Side-chain substitutions in a nanobody designed against SUFU

The target was Suppressor of fused protein (SUFU) from Planctomycetia.

Target sequence: MAGADASAVVRRHLRWFFAGHAYRARQWTLGPAAEELPRLRVAEFAPGPRTGLWVYATVGAWEARDDPRLEFLIAAPERDPRHVELVTMAAWYHGRRGLGAGHTLPIGEPWLPGSSCDYFLVSLPYPFGPELEVCNLRDGHLHFLWLLPITAAEREFKVREGVEALEQRFDASALEYWVPDRASVV

Starting nanobody, numbered sequentially along the chain: EVQLAESGGGLVEPGGSLRLSCAASGRTSNIQSMGWGRQAPGKQRELVATIGPLGSTYYVDSVKGRFTISRDNAKNTVYLQMNSLKPEDTAVYYCNALTVRFGEYAKESWGQGTQVTVSS

Backbone model:
């Protein structure tokens, strides 16, 4: 019951920020995340006033680890149940290994068919801003972080040169982060 | 910075049509989405339509079925086809663009506006 109340706050935060977007509740029911995070849900938002992209955001990833408390989101070019799977995978990974801004995690296969991106960079939600990022709870707060698809070469560059150097490359190339088969910037 | 230049406004009779254009210049490579807002006398600016980088669109209810937004990415230009115009559509129409850069939150840019007047 306590987890359900906090998830209601998280869901309400997302629906407030994405007001005007068509909303659906989704759930990924396969694999270890379903067993370890049985209350985890995924909010699916269609394109609308805030963005012309599809958004998949977790509701309940904060239960996986409380230092820090996080939720995750993907901004995607089209509706696909794959995005439900991927944000669920990130929540599970966070519970096991801990995630934070600047971390990378392997997807283990291409983000989408034909994609050169097989890692996520965990990023601040630059396209949306702090009003999305910070969700206040009754006894604290949590942060939404953005799962940005990147290539293996970009992940290696980030390890060598740091996340700020990689972000400078993204800006120089005018990164089209919504394009699955985009060229690597490194 | 991104600069936005609107054109195509004017005076039209009720039921008529107009096509607005907005050309973006400057740092256009960071533009994620473009759109249109409008401000009628004595009212706050309201969003009218947006178009995302892959062509998905959003319209406010009052213009659905009458207005069509489109984008020419090669020219960094967005268009608003306004049909079946009503006196309540009278407003200054502003183009906008949302730009995204890493290391800072997204920034919205607005043009100087173009007047649309639907006469009685």
């Amino acid at each position: 019951m306590a987890g359900a109340d906090a998830s209601a706050v998280v869901r309400r935060h997302l629906r407030w920020f994405f007001a005007g977007h068509a909303y659906r509740a989704r759930q990924w029911t396969l694999g270890p995340a379903a067993e370890e995070l049985p209350r985890l849900r995924v909010a699916e938002f269609a394109p609308g006033p805030r963005t012309g992209l599809w958004v998949y955001a977790t509701v309940g990833a904060w239960e996986a680890r409380d230092d820090p408390r996080l939720e995750f989101l993907i901004a995607a070019p089209e509706r696909d149940p794959r995005h439900v799977e991927l944000v669920t995978m990130a929540a599970w990974y966070h519970g096991r290994r801990g995630l934070g801004a600047g971390h990378t995690l392997p997807i283990g296969e291409p983000w989408l068919p034909g994609s050169s991106c097989d890692y996520f960079l965990v990023s601040l939600p630059y396209p949306f801003g702090p009003e999305l990022e910070v969700c206040n709870l009754r006894d604290g707060h949590l942060h939404f972080l953005w799962l940005l698809p990147i290539t293996a070469a970009e992940r290696e560059f980030k390890v060598r040169e740091g996340v700020e150097a990689l972000e400078q490359r993204f800006d120089a190339s005018a990164l089209e982060y919504w394009v699955p088969d985009r060229a690597s910037v490194v | 910075e991104v600069q936005l230049a609107e054109s195509g406004g004017g005076l039209v009779e009720p039921g008529g049509s107009l096509r607005l254009s907005c050309a973006a210049s400057g740092r256009t490579s960071n533009i994620q989405s473009m759109g249109w807002g409008r401000q009628a006398p004595g009212k706050q600016r309201e969003l009218v339509a947006t178009i995302g980088p892959l062509g998905s669109t959003y319209y406010v209810d009052s213009v659905k079925g009458r207005f069509t937004i489109s984008r020419d990415n090669a020219k960094n230009t967005v268009y608003l086809q306004m049909n079946s115009l009503k006196p309540e559509d009278t407003a200054v129409y502003y183009c906008n663009a949302l730009t995204v850069r890493f290391g800072e939150y997204a920034k919205e840019s607005w043009g100087q506006g173009t007047q649309v007047t639907v006469s009685s």

All structures and binding outcomes described here were predicted by computation, and none was measured.

For the first variant, Y58M with R101Y, predicted affinity fell sharply relative to the starting design. In the binder's CDR2, Y58 had rested against target G48 and P49, while R101 in CDR3 had only grazed target Y126 and D171. The variant could not be placed reliably. Losing a flat ring against the glycine–proline loop may have mattered, although the substitutions were not separated.

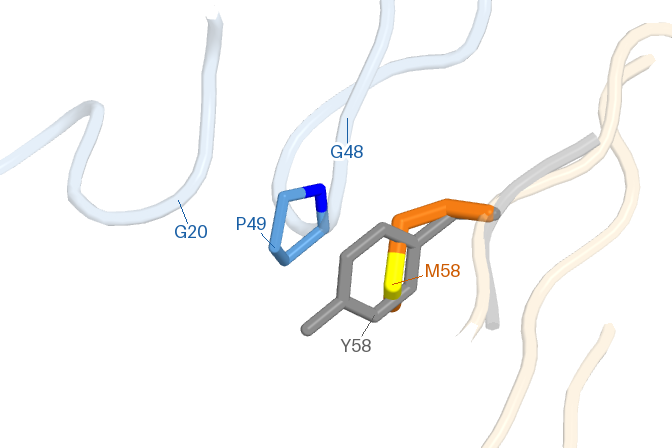
Y58M beside target G20, G48 and P49, with the old side chain gray, the new one orange and target residues blue. Throughout, dashed lines are the polar contacts of just the one model drawn; a bond that most other predictions lack is treated as absent in the text.

Predicted binding, given I31L and V100Y, dropped. Binder I31 in CDR1 had brushed target W178, and V100 in CDR3 had lain against target P127. Tyrosine may have been too bulky there, but no dependable complex emerged to show it.

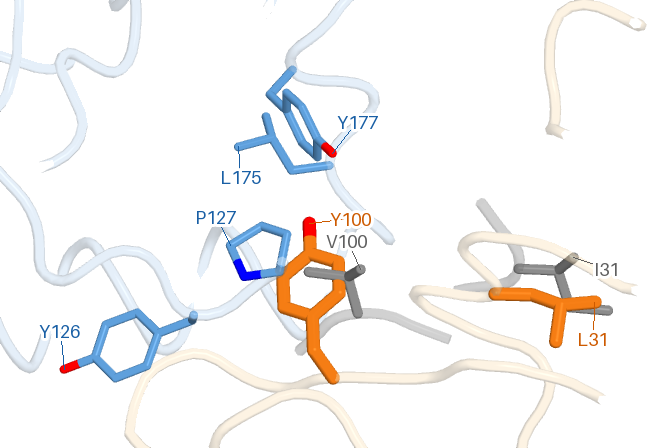
V100Y and I31L with target Y126, P127, L175 and Y177.

Q32L was examined next, and predicted binding was diminished by it. The CDR1 glutamine had hydrogen-bonded to target Y177 and leaned on W178. Leucine cannot form that side-chain bond, and the binding mode became uncertain, suggesting that this position needed a polar group despite its aromatic neighbours.

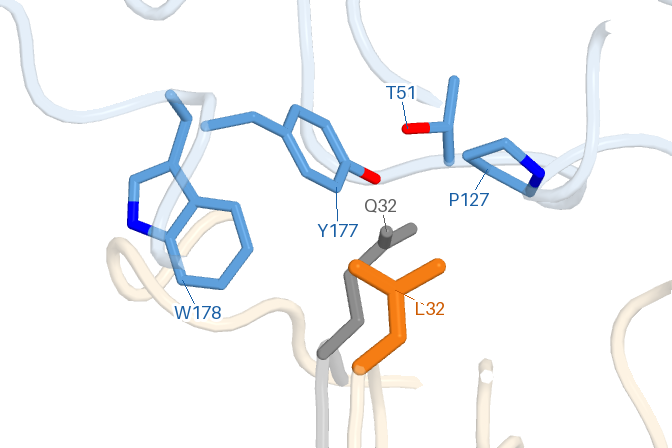
Q32L with target T51, P127, Y177 and W178.

Y58R with G103N greatly weakened predicted binding. The ring against target G48 and P49 was again removed, while binder G103 in CDR3 had made only marginal contact with target Y126 and E167. No credible pose was found, which again pointed, without proof, to a need for an aromatic residue at 58.

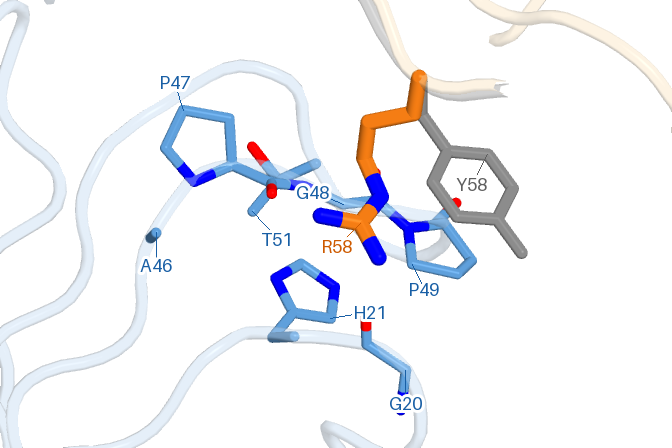
Y58R laid onto the earlier design's pose, near target P47, G48 and P49.

For the variant carrying G103F and E104L, predicted affinity fell. Both original CDR3 residues had lain at the fringe of target Y126, with G103 also near E167. Hydrophobic groups may have suited this partly acidic edge poorly, but the variant's placement was too uncertain to tell.

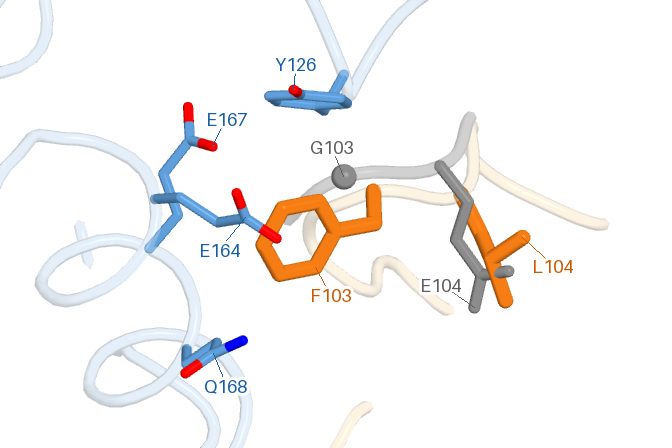
G103F and E104L with target Y126, E164, E167 and Q168.

Predicted binding, given L54V, rose markedly, and this variant became the incumbent. The CDR2 leucine had packed against target P77 and W178, whereas valine only skimmed these and G52. Meanwhile, binder Q32 gained packing with target Y177, and binder S56 with target G52. The shorter side chain perhaps let its neighbours settle closer.

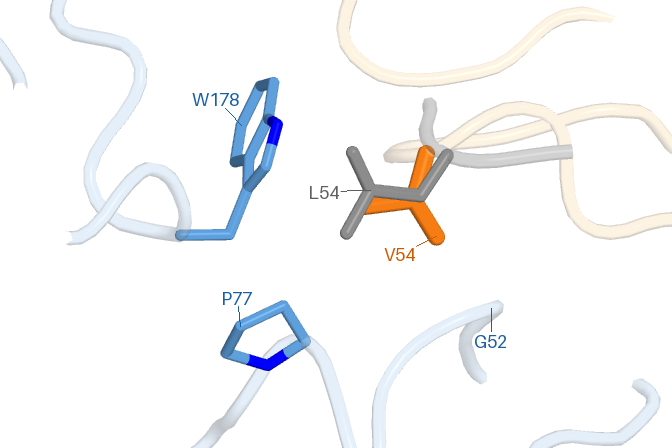
L54V with target G52, P77 and W178.

When P53A was examined, predicted binding was greatly diminished. Proline at this CDR2 position had touched target L53 and W178. Alanine kept only W178, although binder V54 picked up L53. So modest a change in contacts suggested that proline also served to hold the loop in shape.

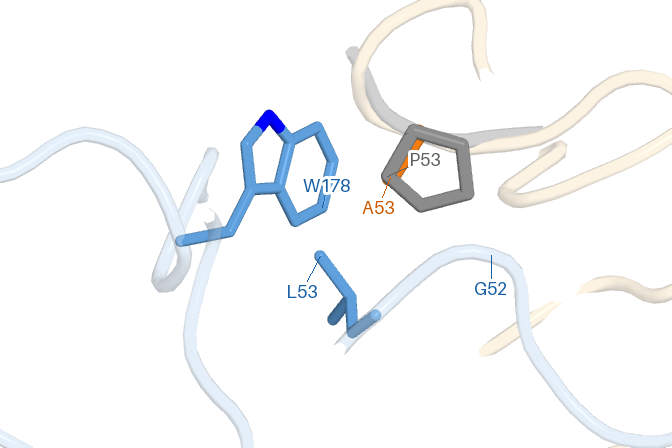
P53A with target G52, L53 and W178.

The effect of S56L was to weaken predicted binding. Binder S56 in CDR2 had sat against target G52 and hydrogen-bonded to its backbone. Leucine reached target P47 instead, and binder P53 came against G52, but this packing apparently did not repay the lost bond.

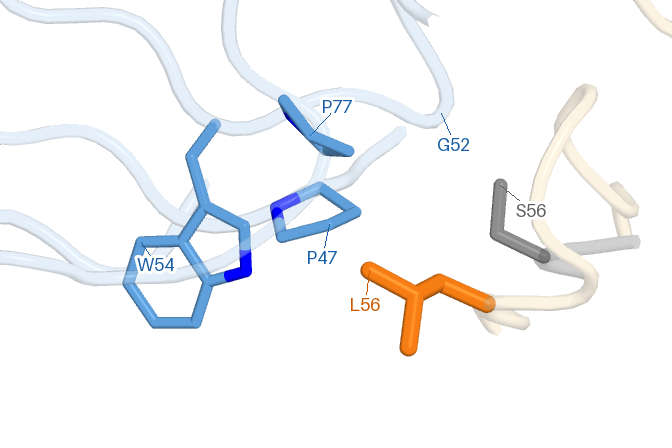
S56L with target P47, G52, W54 and P77.

For the F102W and Y105R variant, predicted affinity fell steeply. Binder F102 had occupied a largely hydrophobic pocket lined by target Y126, W146, L148, E167, F170, D171 and L175, with its backbone hydrogen-bonded to D171. Binder Y105 had covered target P125, Y126, G129 and P130 and hydrogen-bonded to E133. With both CDR3 anchors altered, no reliable complex was obtained, and either could have been responsible.

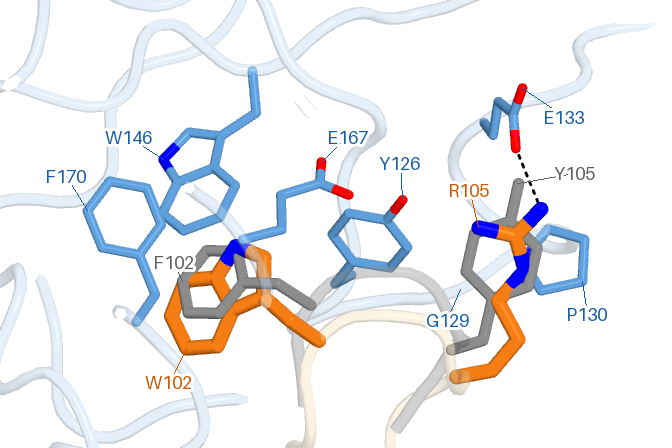
F102W and Y105R with target Y126, P130, E133, W146 and F170.

Predicted binding, given N30T and G103R, dropped sharply. Binder position 30 in CDR1 lost its faint contact with target D171 and A174. Arginine at 103 met target Y126 and formed salt bridges with E164, E167 and D171, but the binder shifted. Its Q32 and L98 gained contact with target T51, while Q32 lost its packing on Y177 and S56 its bond to G52. Favourable charge pairing seemingly did not offset the disturbance elsewhere.

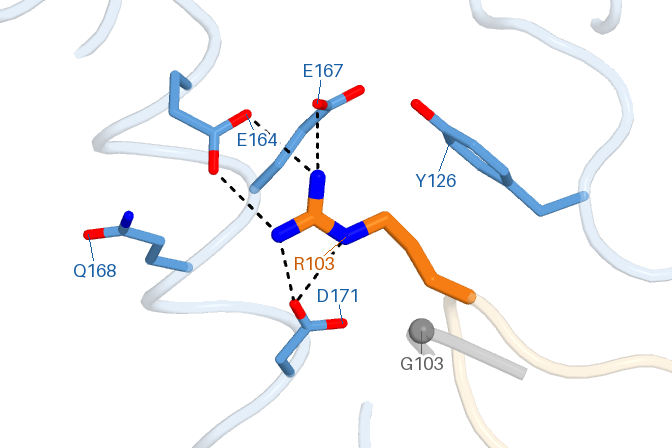
G103R, with the old binder laid onto the new pose, beside target Y126, E164, E167 and D171.

V100L and Y105R were then examined, and predicted binding was much diminished. Leucine extended the binder's contact from target P127 to Y126 and Y177, although binder Q32 stopped packing against Y177. Arginine at 105 retained only target P130 and formed no bond to E133. Loss of the tyrosine's broad face and hydroxyl was the likelier cause.

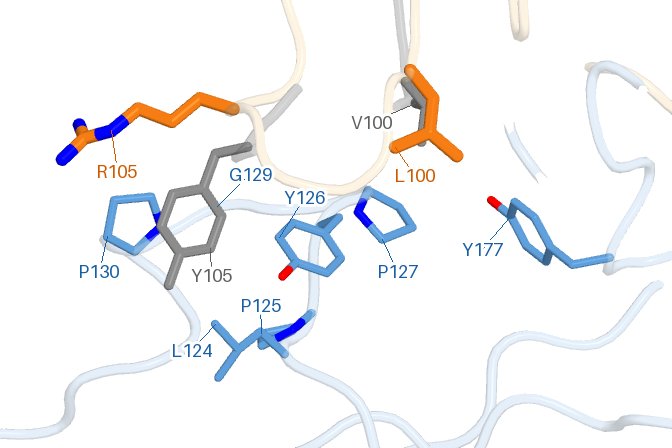
Y105R and V100L with target P125, Y126, P127, P130 and Y177.

Q32R with Y58W greatly strengthened predicted binding, and both were carried into a new incumbent. Arginine kept the packing against target Y177 and W178 but exchanged the hydrogen bond to Y177 for bonds to the backbone of A174 and L175, an arrangement suited to a long hydrogen-bond donor. Tryptophan preserved an aromatic face against target G48 and P49, and binder S56 gained contact with target P47. The benefit could not be divided between the substitutions.

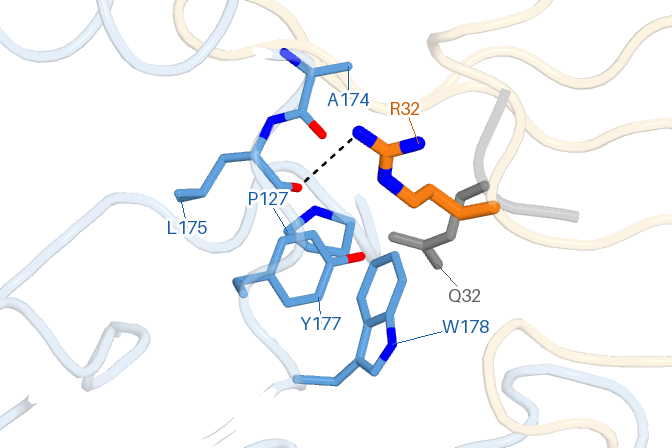
Q32R with target P127, A174, L175, Y177 and W178.

For V54P with R101F, predicted affinity fell relative to this incumbent. Valine had by now settled against target L53 and P77, and proline kept only L53. Phenylalanine still touched target D171 but gave up the salt bridge that R101 now made there. Binder N30 and R32 gained contacts around target A174, while R32 lost Y177 and S56 lost P47. Any of these losses could have contributed.

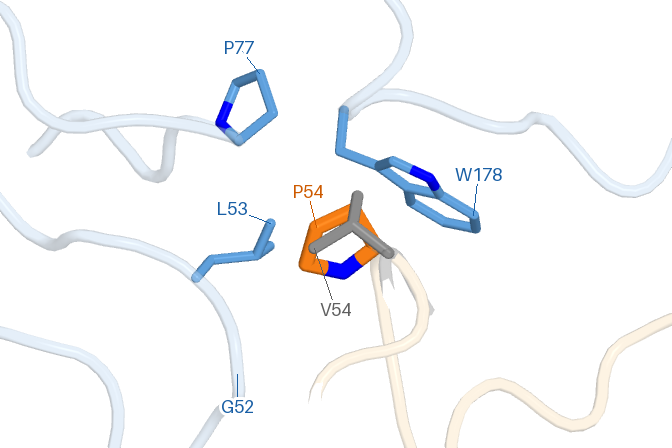
V54P with target G52, L53, P77 and W178.

Predicted binding, given F102G and G103P, dropped steeply, and the pose could not be determined. Glycine left no side chain to fill the pocket around target W146 and F170, and proline restricted the flexible backbone beside it. Either change could plausibly have unseated CDR3.

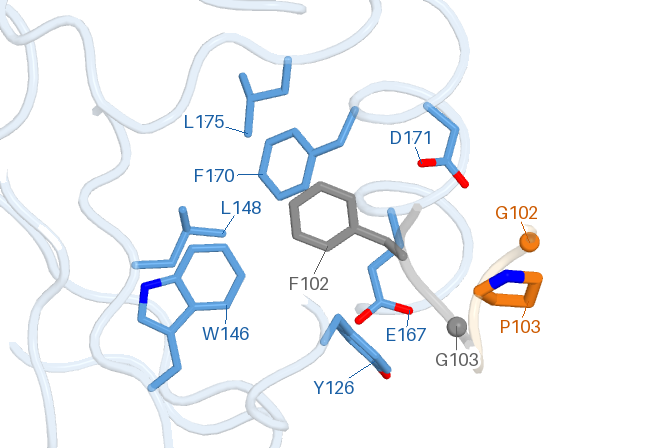
F102G and G103P laid onto the earlier design's pose, with target Y126, W146, F170 and L175.

When V54L and F102I were examined, predicted binding was essentially unaffected, and the incumbent was retained. Leucine regained target W178, while it and binder P53 lost target L53. Isoleucine held most of the pocket but gave up target L148 and D171, including the backbone bond. Binder V100 gained target Y177, and R101 packed against D171. Since leucine at 54 had earlier been inferior, F102I may have offset a cost.

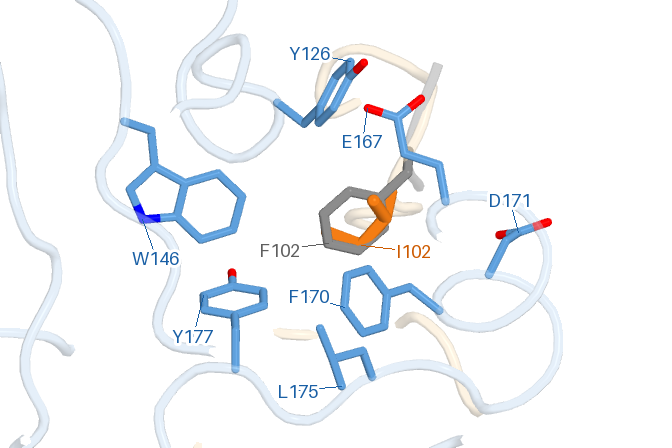
F102I with target Y126, W146, E167, F170 and L175.

F102I with G103R strengthened predicted binding, and both were kept. Isoleucine again lay against target Y126, W146, E167, F170 and L175, and arginine rested along helical E167 and Q168 without a salt bridge. Binder W58 gained a hydrogen bond to the backbone of target G20, and V100 reached Y177. Arginine at 103 was thus acceptable here, unlike in the N30T variant, although its own contribution was not isolated.

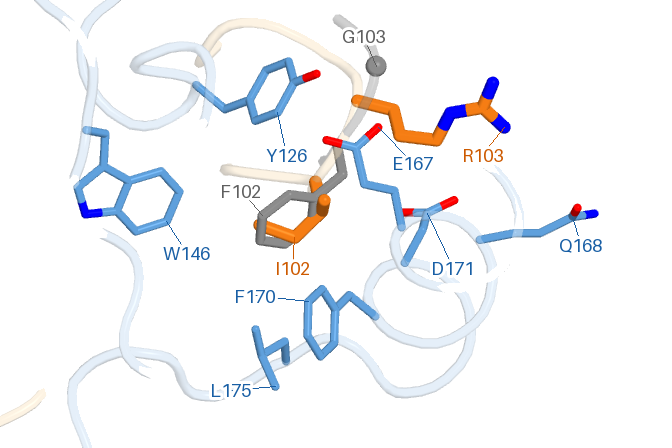
F102I and G103R with target Y126, W146, E167, Q168 and F170.

This variant was the best overall. It carried Q32R, L54V, Y58W, F102I and G103R, had a confidently modelled interface, and was predicted to bind far better than the starting design.

Final sequence: EVQLAESGGGLVEPGGSLRLSCAASGRTSNIRSMGWGRQAPGKQRELVATIGPVGSTWYVDSVKGRFTISRDNAKNTVYLQMNSLKPEDTAVYYCNALTVRIREYAKESWGQGTQVTVSS

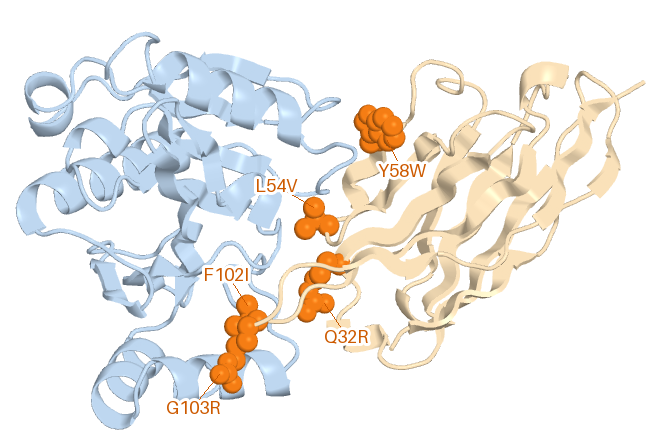
The final complex, with the target pale blue, the binder pale orange and side chains that differ from the start as orange spheres.

In CDR3, the predictions favoured isoleucine or phenylalanine at 102 for the target's W146 and F170 pocket, and tyrosine at 105 to cover P125 to P130 and reach E133. The best design also kept V100 against target P127, R101 paired with D171, R103 along E167 and Q168, and the backbone of A106 bonded to Y126. In CDR1, they favoured a polar donor at 32 beside target Y177 and W178. In CDR2, they favoured proline at 53, compact valine at 54, serine at 56 for the backbone of target G52, and an aromatic ring at 58 against G48 and P49, where framework L47 also lay.

The predictions disfavoured alanine at 53 and leucine at 32 or 56. On the weaker evidence of paired substitutions, they also disfavoured glycine or tryptophan at 102, arginine at 105, non-aromatic residues at 58, and new salt bridges that came at the expense of the established pose.